Q: What surface of the target does this binder cover? The target is the archaeal large ribosomal subunit protein uL13: MMIIDADGLILGRLASFAAKQALNGEDVIIVNCEKTVVSGSFDNVISKYKRLFDMGHPRYGPFWHRKPDLFVRRIIRGMLPWKKPRGREAFKKIKCYVGFPEQLKGSNPEKLEHFHASKLLTSKQVSVGRICSELGHNGGIKE

The starting design is a 77-residue minibinder: DDFSDYLRDIFYRFFRVLSKNDSNSPREFLKLYKEAKNLLKEAPKSGKLSPDDLFNLIILKHIIKEQLKELEFFRRH

Here is the predicted structure of the unmutated complex.
């Protein structure tokens, strides 16, 4: 079992690492998913999604992208070989959480410094939590 | 369906290129970026990708582009 603190980690690199560990049979827990980082322009990603979402039914759409834990878990799923039982079994080993769950207090999560956003050359970056908040606010569905 | 399978194929190939990280990786990332771009251009016309898959495709395209930018910078510096 491996516990990863996603705070400041680059989403694509974190997801690739988690997928690799799960394929090797390791249970992977990811905490602070809302603090995962995506490099580059946030506004371009949101604008493109809103345009395509508006081309469909206004109330139709996935809500997993509005919850940071489901967002991260879904990206990891994309990196697994879905047509093979090995990929489906690996996905079952991935658990993602917003914040730090009470039952994990006192644990020592892995530091993946190689994947930290401070290693990026650009200061342009956005958290998964910010992305999810913007999609929830502008998703066209009132809560 | 064929578009959803293709999106998953691009996603998985991206993971494989990230894992290899060899001298051919920039060329492979560029190819994947162009495939994702083209799929995003064609898929809305057909209606064959769900909104969920379209969002996944937008995010994937963005992640590949950012990976290319990082590799080009390191090669020049």
């Amino acid at each position: 079992m491996m516990i990863i603190d996603a705070d400041g980690l680059i989403l694509g690199r974190l997801a690739s690492f988690a997928a690799k560990q799960a394929l090797n049979g390791e249970d992977v827990i990811i905490v602070n998913c809302e603090k995962t980082v995506v490099s580059g322009s946030f506004d371009n990603v949101i604008s493109k999604y809103k345009r395509l979402f508006d081309m469909g039914h206004p109330r139709y759409g996935p809500f997993w992208h509005r919850k940071p834990d489901l967002f991260v878990r879904r990206i990891i799923r994309g990196m697994l070989p879905w047509k093979k039982p090995r990929g489906r079994e690996a996905f079952k080993k991935i658990k993602c959480y917003v914040g730090f769950p009470e039952q994990l207090k006192g644990s020592n999560p892995e530091k993946l410094e190689h994947f930290h956003a401070s290693k990026l050359l650009t200061s342009k970056q956005v958290s998964v939590g910010r992305i999810c908040s913007e999609l929830g606010h502008n998703g066209g569905i009132k809560e | 369906d064929d578009f959803s399978d293709y999106l998953r194929d691009i996603f998985y190939r991206f993971f494989r290129v990230l894992s290899k990280n060899d001298s051919n990786s920039p060329r492979e990332f560029l190819k994947l970026y162009k495939e994702a771009k083209n799929l995003l251009k064609e898929a809305p016309k057909s209606g064959k990708l769900s909104p969920d898959d379209l969002f996944n495709l937008i995010i994937l395209k963005h992640i590949i582009k950012e990976q290319l930018k990082e590799l080009e910078f390191f090669r020049r510096h």

A: A mostly helical surface. Binder helix 1 lies across target S16, G78 and M79, while helix 3 covers a hydrophobic patch around target Y49, F71 and I75 and extends to the L120–L121 loop. All structures and binding effects here are computed predictions rather than measurements.

Q: What's the binding outcome of F15Y, in helix 1?

A: A predicted reduction. F15 rests against target S16, A19, K20, L23 and M79. With a hydroxyl added, the mutant has no reliable placement, so its contacts offer no explanation. The starting design remains the template, the best so far.

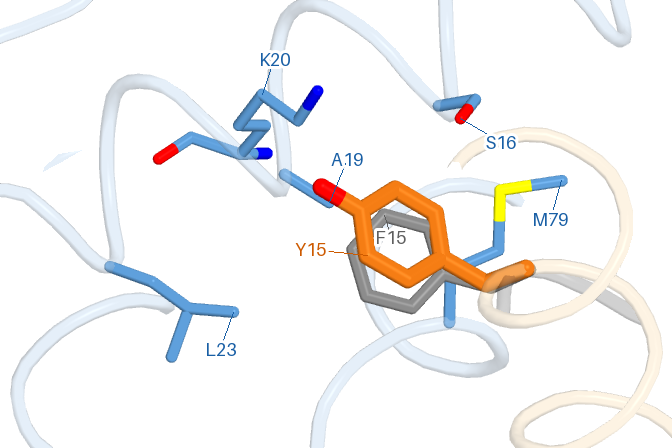
F15Y overlaid on the earlier pose near target S16, K20 and M79, with the old side chain gray, the new one orange and target residues blue. Only one of the repeated predictions is pictured each time, with dashes for its possible hydrogen bonds; the text counts only contacts that most of the models share.

Q: Does N56F, in helix 3, improve binding?

A: Yes, a predicted improvement. N56 only grazes target R74 and I75, whereas the phenylalanine nestles against both, plus W64, H65 and F71. Filling this aromatic pocket probably outweighs the salt bridge lost between binder D52 and target R74. N56F joins the template.

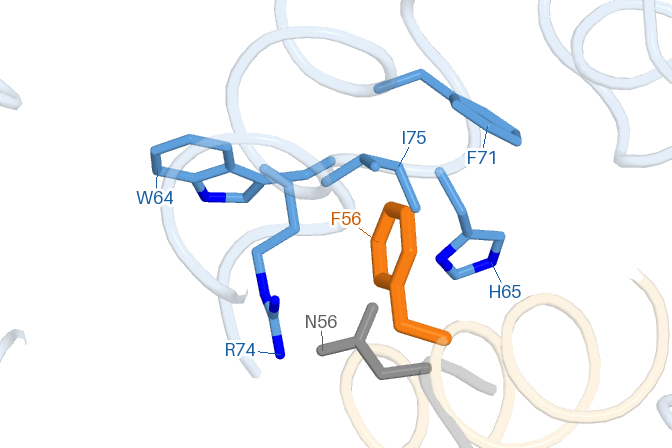
N56F with target W64, H65, F71, R74 and I75.

Q: Is binding diminished in the P51R mutant?

A: Yes, diminished in the model. At the start of helix 3, both side chains contact target F53 and F63. The cost may lie elsewhere, since binder Y12 and D52 lose hydrogen bonds to the backbone of target G78 and H65, respectively.

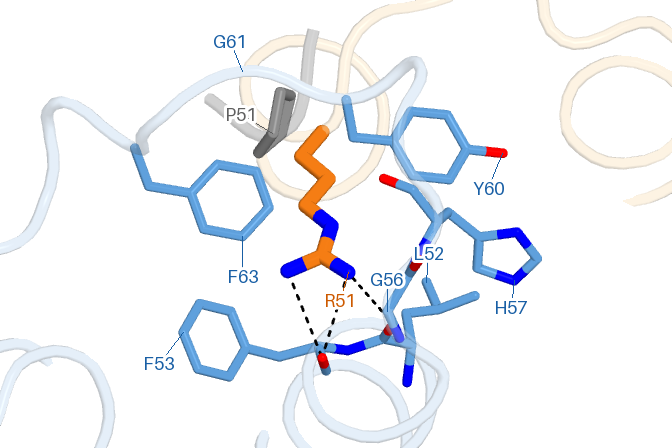
P51R with target F53, G56, H57 and F63.

Q: What's the outcome of F15A/S19E/D53L/E70Q?

A: A predicted reduction. In helix 1, A15 retains only target M79, and E19 meets target K20. In helix 3, L53 gives up a salt bridge to target R74, and Q70 loses the hydrogen bond to target L121's backbone. No single change can be blamed.

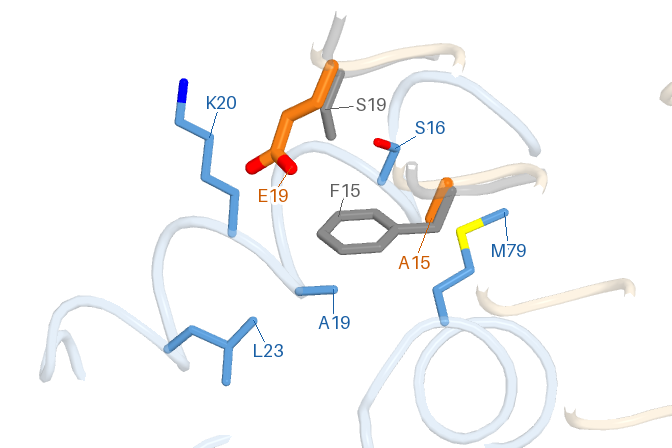
F15A and S19E with target S16, K20 and M79.

Q: Does L18F/L49F/I58L/E70R represent an improvement?

A: No, a large predicted regression. In the template, L18 touches target S16, I58 touches target V45, K48 and Y49, and E70 bonds to target L121, while loop residue L49 has no stable partner. The mutant cannot be placed reliably, leaving the cause unresolved.

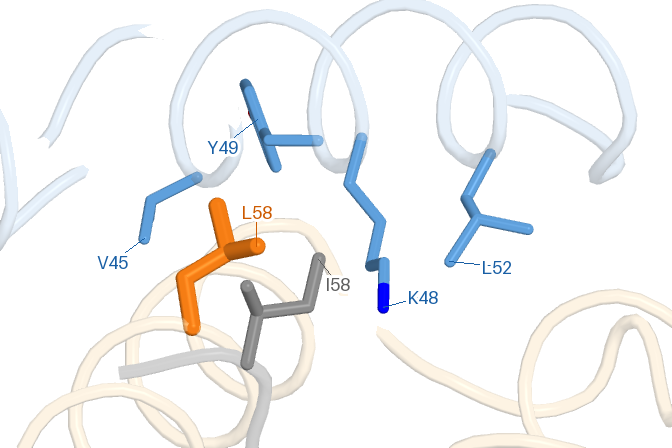
I58L overlaid on the earlier pose near target V45, K48 and Y49.

Q: Is binding diminished in F15H/G47Q/D53E/E70M?

A: Yes, it is predicted to weaken. H15 hydrogen-bonds to target S16 but leaves target A19 and L23, and loop residue 47 stays unengaged. E53 keeps its charge yet loses the salt bridge to target R74. M70 trades its bond to target L121 for packing against target R13 and L120. These effects cannot be separated.

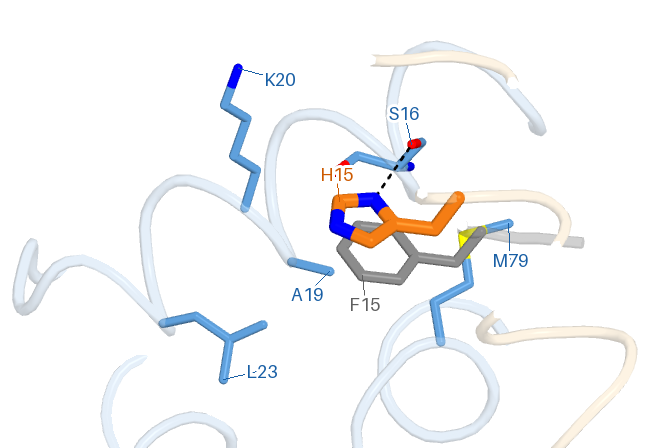
F15H with target S16, A19, K20, L23 and M79.

Q: What's the binding outcome of F55Y, in helix 3?

A: A large predicted reduction. F55 sits among target Y49, H65, F71 and L135. Tyrosine gains target W64 but loses Y49 and F71. This largely hydrophobic site probably accommodates a hydroxyl poorly, since burying one is costly without a hydrogen-bond partner.

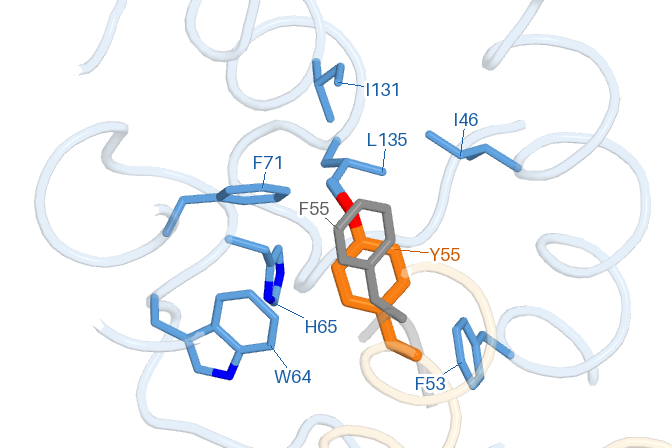
F55Y with target W64, H65, F71 and L135.

Q: Does the F11V/Y12W/L18Y/E70R mutant improve binding?

A: No, a large regression is predicted, and the binder shifts. V11 exchanges target I75 and G78 for M79, W12 loses the backbone hydrogen bond to target G78, and Y18 leaves target S16. R70 brings positive charge near target R13. Any of these could contribute.

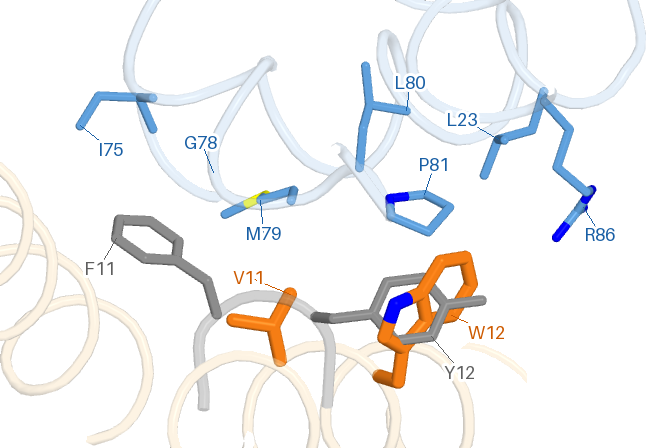
Y12W and F11V with target L23, I75, G78 and M79.

Q: Is binding diminished by L18F alone?

A: Yes, greatly, in the prediction. Leucine touches target S16 from helix 1, and the ring reaches target R13 too. The binder shifts, with F11 losing target I75 and Y12 its bond to target G78. The extra bulk seems to unseat the helix.

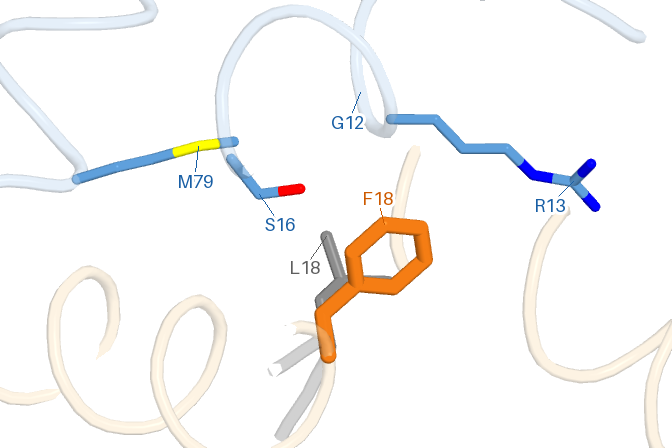
L18F with target G12, R13, S16 and M79.

Q: What's the binding outcome of F15G?

A: A predicted improvement. The ring's packing disappears, but the backbones of binder G15 and S19 now hydrogen-bond to target S16, L18 reaches target G12, and F11 regains target M79. Although glycine usually destabilizes helices, here it may let helix 1 settle closer. The template now carries F15G/N56F.

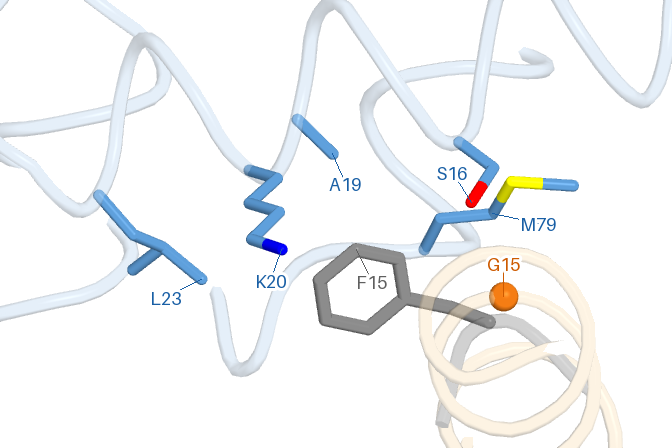
F15G with target S16, A19, K20, L23 and M79.

Q: Does R8M, in helix 1, represent an improvement?

A: No, a predicted regression. R8 lies against target W82 and K83, despite sharing the lysine's charge. Methionine removes that repulsion but keeps only W82, and binder S19 loses its backbone bond to target S16. Those losses may outweigh the relief.

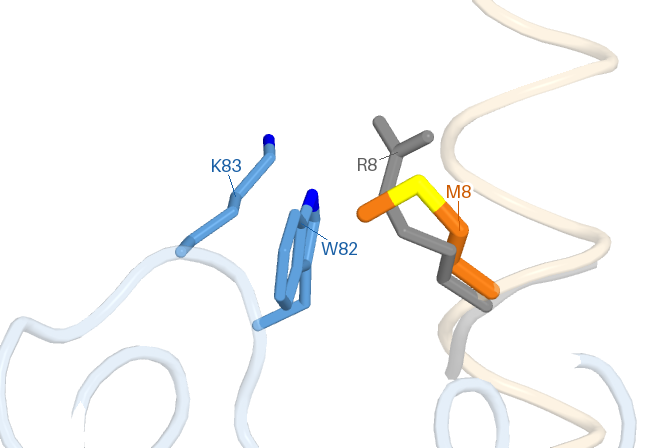
R8M with target W82 and K83.

Q: Is binding diminished in the S19T mutant?

A: Yes, it is computed to fall. S19 bonds to target S16 through both backbone and side chain, while threonine instead leans on target K20. Its added methyl may disrupt the close fit of helix 1.

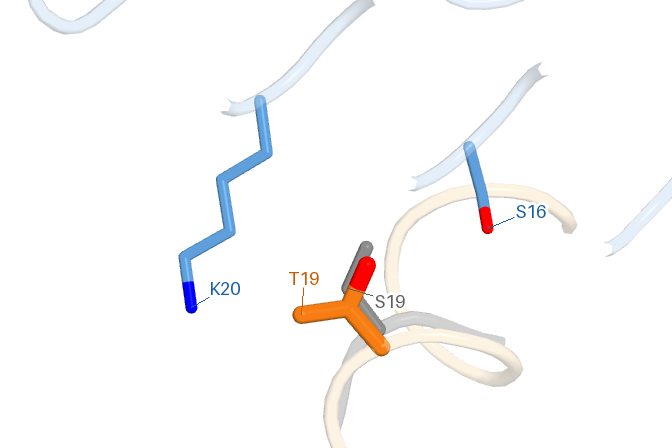
S19T with target S16 and K20.

Q: What's the outcome of L18F now that the template has G15?

A: Again a large predicted reduction. The ring keeps target G12 but swaps S16 for R13, and binder G15 and S19 lose their hydrogen bonds to target S16. Removing the neighboring ring apparently does not make room for this one.

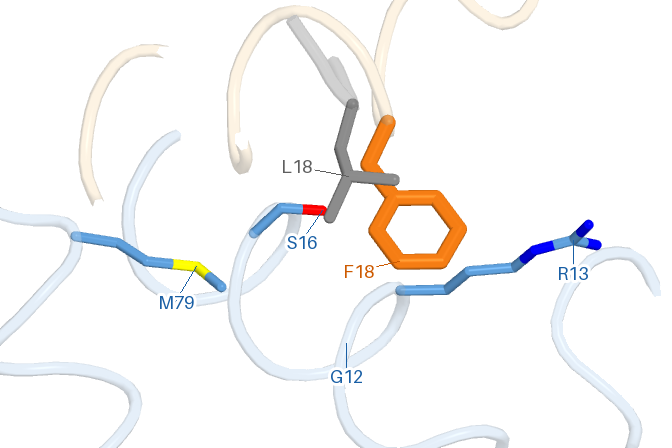
L18F with target G12, R13, S16 and M79.

Q: Does P51R improve binding on this template?

A: No, predicted binding is neither better nor worse. P51 now only brushes target Y49. Arginine contacts target F53 and Y60 and bonds to F53's backbone, but these added contacts bring no clear benefit. The template keeps proline.

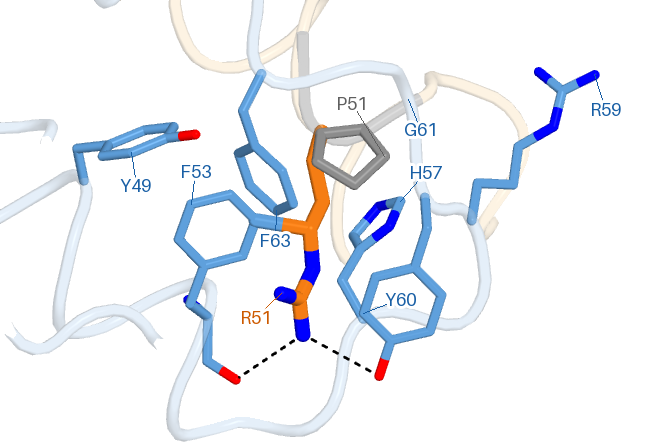
P51R with target Y49, F53 and Y60.

Q: Is binding diminished by F11D, in helix 1?

A: Yes, sharply, in the model. F11 covers target I75, G78 and M79. Aspartate bonds to M79's backbone but loses I75, and binder Y12 loses its bond to target G78. One new hydrogen bond probably cannot repay placing a charge on this nonpolar patch.

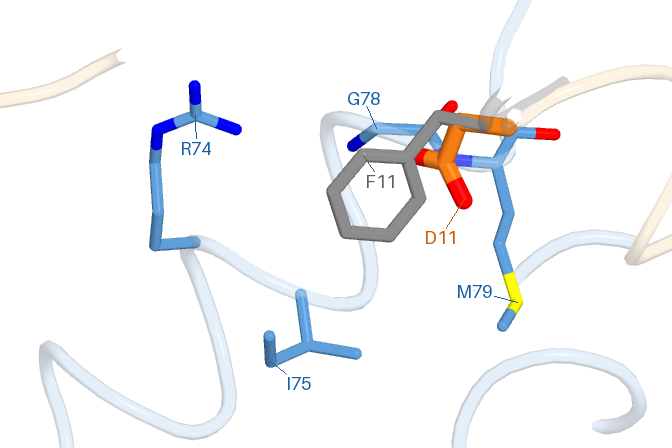
F11D with target R74, I75, G78 and M79.

Q: What's the binding outcome of R8E/P51R/I58F/K69D?

A: A predicted improvement. E8 leaves target W82 and K83 to form salt bridges with target R74 and R77. R51 bonds to the backbone of target F53 and G56. F58 keeps isoleucine's partners, target V45, K48 and Y49, and position 69 has no lasting contact either way. Charge pairing plausibly helps, but no change can take sole credit. All four enter the template.

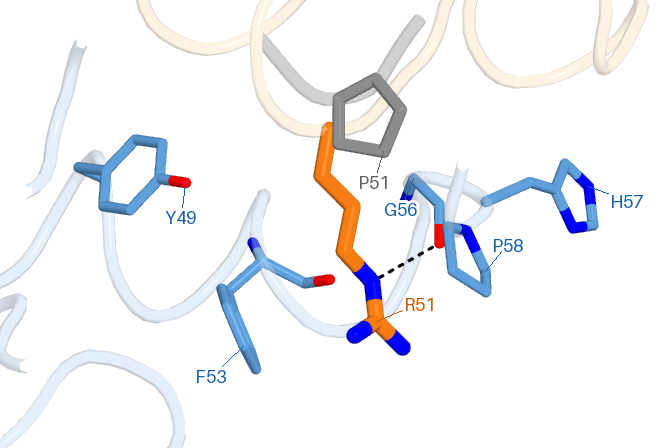
P51R with target F53, G56 and H57.

Q: Does E70Q, in helix 3, represent an improvement?

A: No, predicted binding is about the same. Glutamine keeps target L120, loses L121, and bonds to the backbone of target K119 instead. The exchange seems roughly even, and E70 stays.

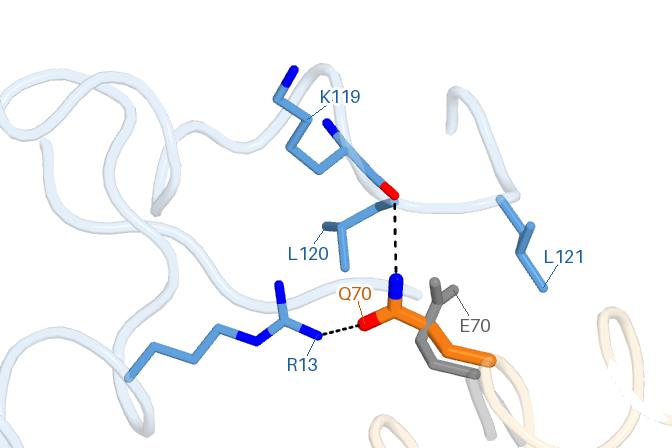
E70Q with target R13, K119, L120 and L121.

Q: Which design is best overall?

A: The one carrying R8E/F15G/P51R/N56F/I58F/K69D, which has a confidently modelled interface and is predicted to bind far better than the start: DDFSDYLEDIFYRFGRVLSKNDSNSPREFLKLYKEAKNLLKEAPKSGKLSRDDLFFLFILKHIIKEQLDELEFFRRH

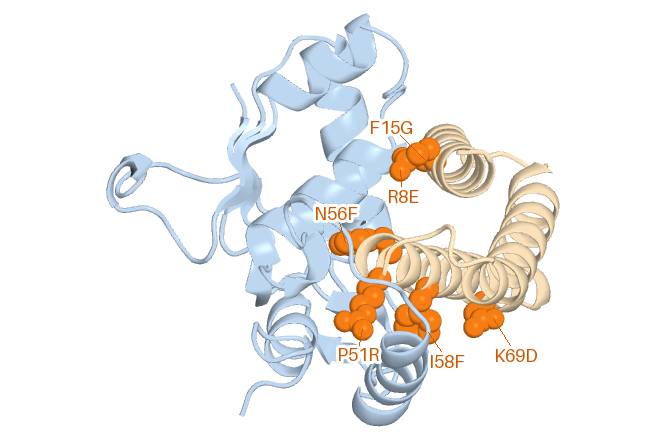
The final complex, with the target pale blue, the binder pale orange and side chains that differ from the start as orange spheres.

Q: What does this target want from a binder?

A: On helix 3, the predictions favor phenylalanines at binder positions 55 and 56, against the patch around target H65 and F71. On helix 1, they favor hydrophobic F11 over target I75 and G78, a backbone bond from Y12 to target G78, and a close fit around target S16, supplied by G15, L18 and S19.

They also favor acidic E8 facing target R74 and R77, with R51 reaching the target backbone, though only as part of a combination with F58 and D69. Alone, P51R is unfavorable or neutral, depending on the template. Binder position 70 accepts glutamate or glutamine.

The predictions argue against tyrosine at binder position 55, phenylalanine at 18 and aspartate at 11 most strongly, and also against tyrosine at 15, threonine at 19 and methionine at 8.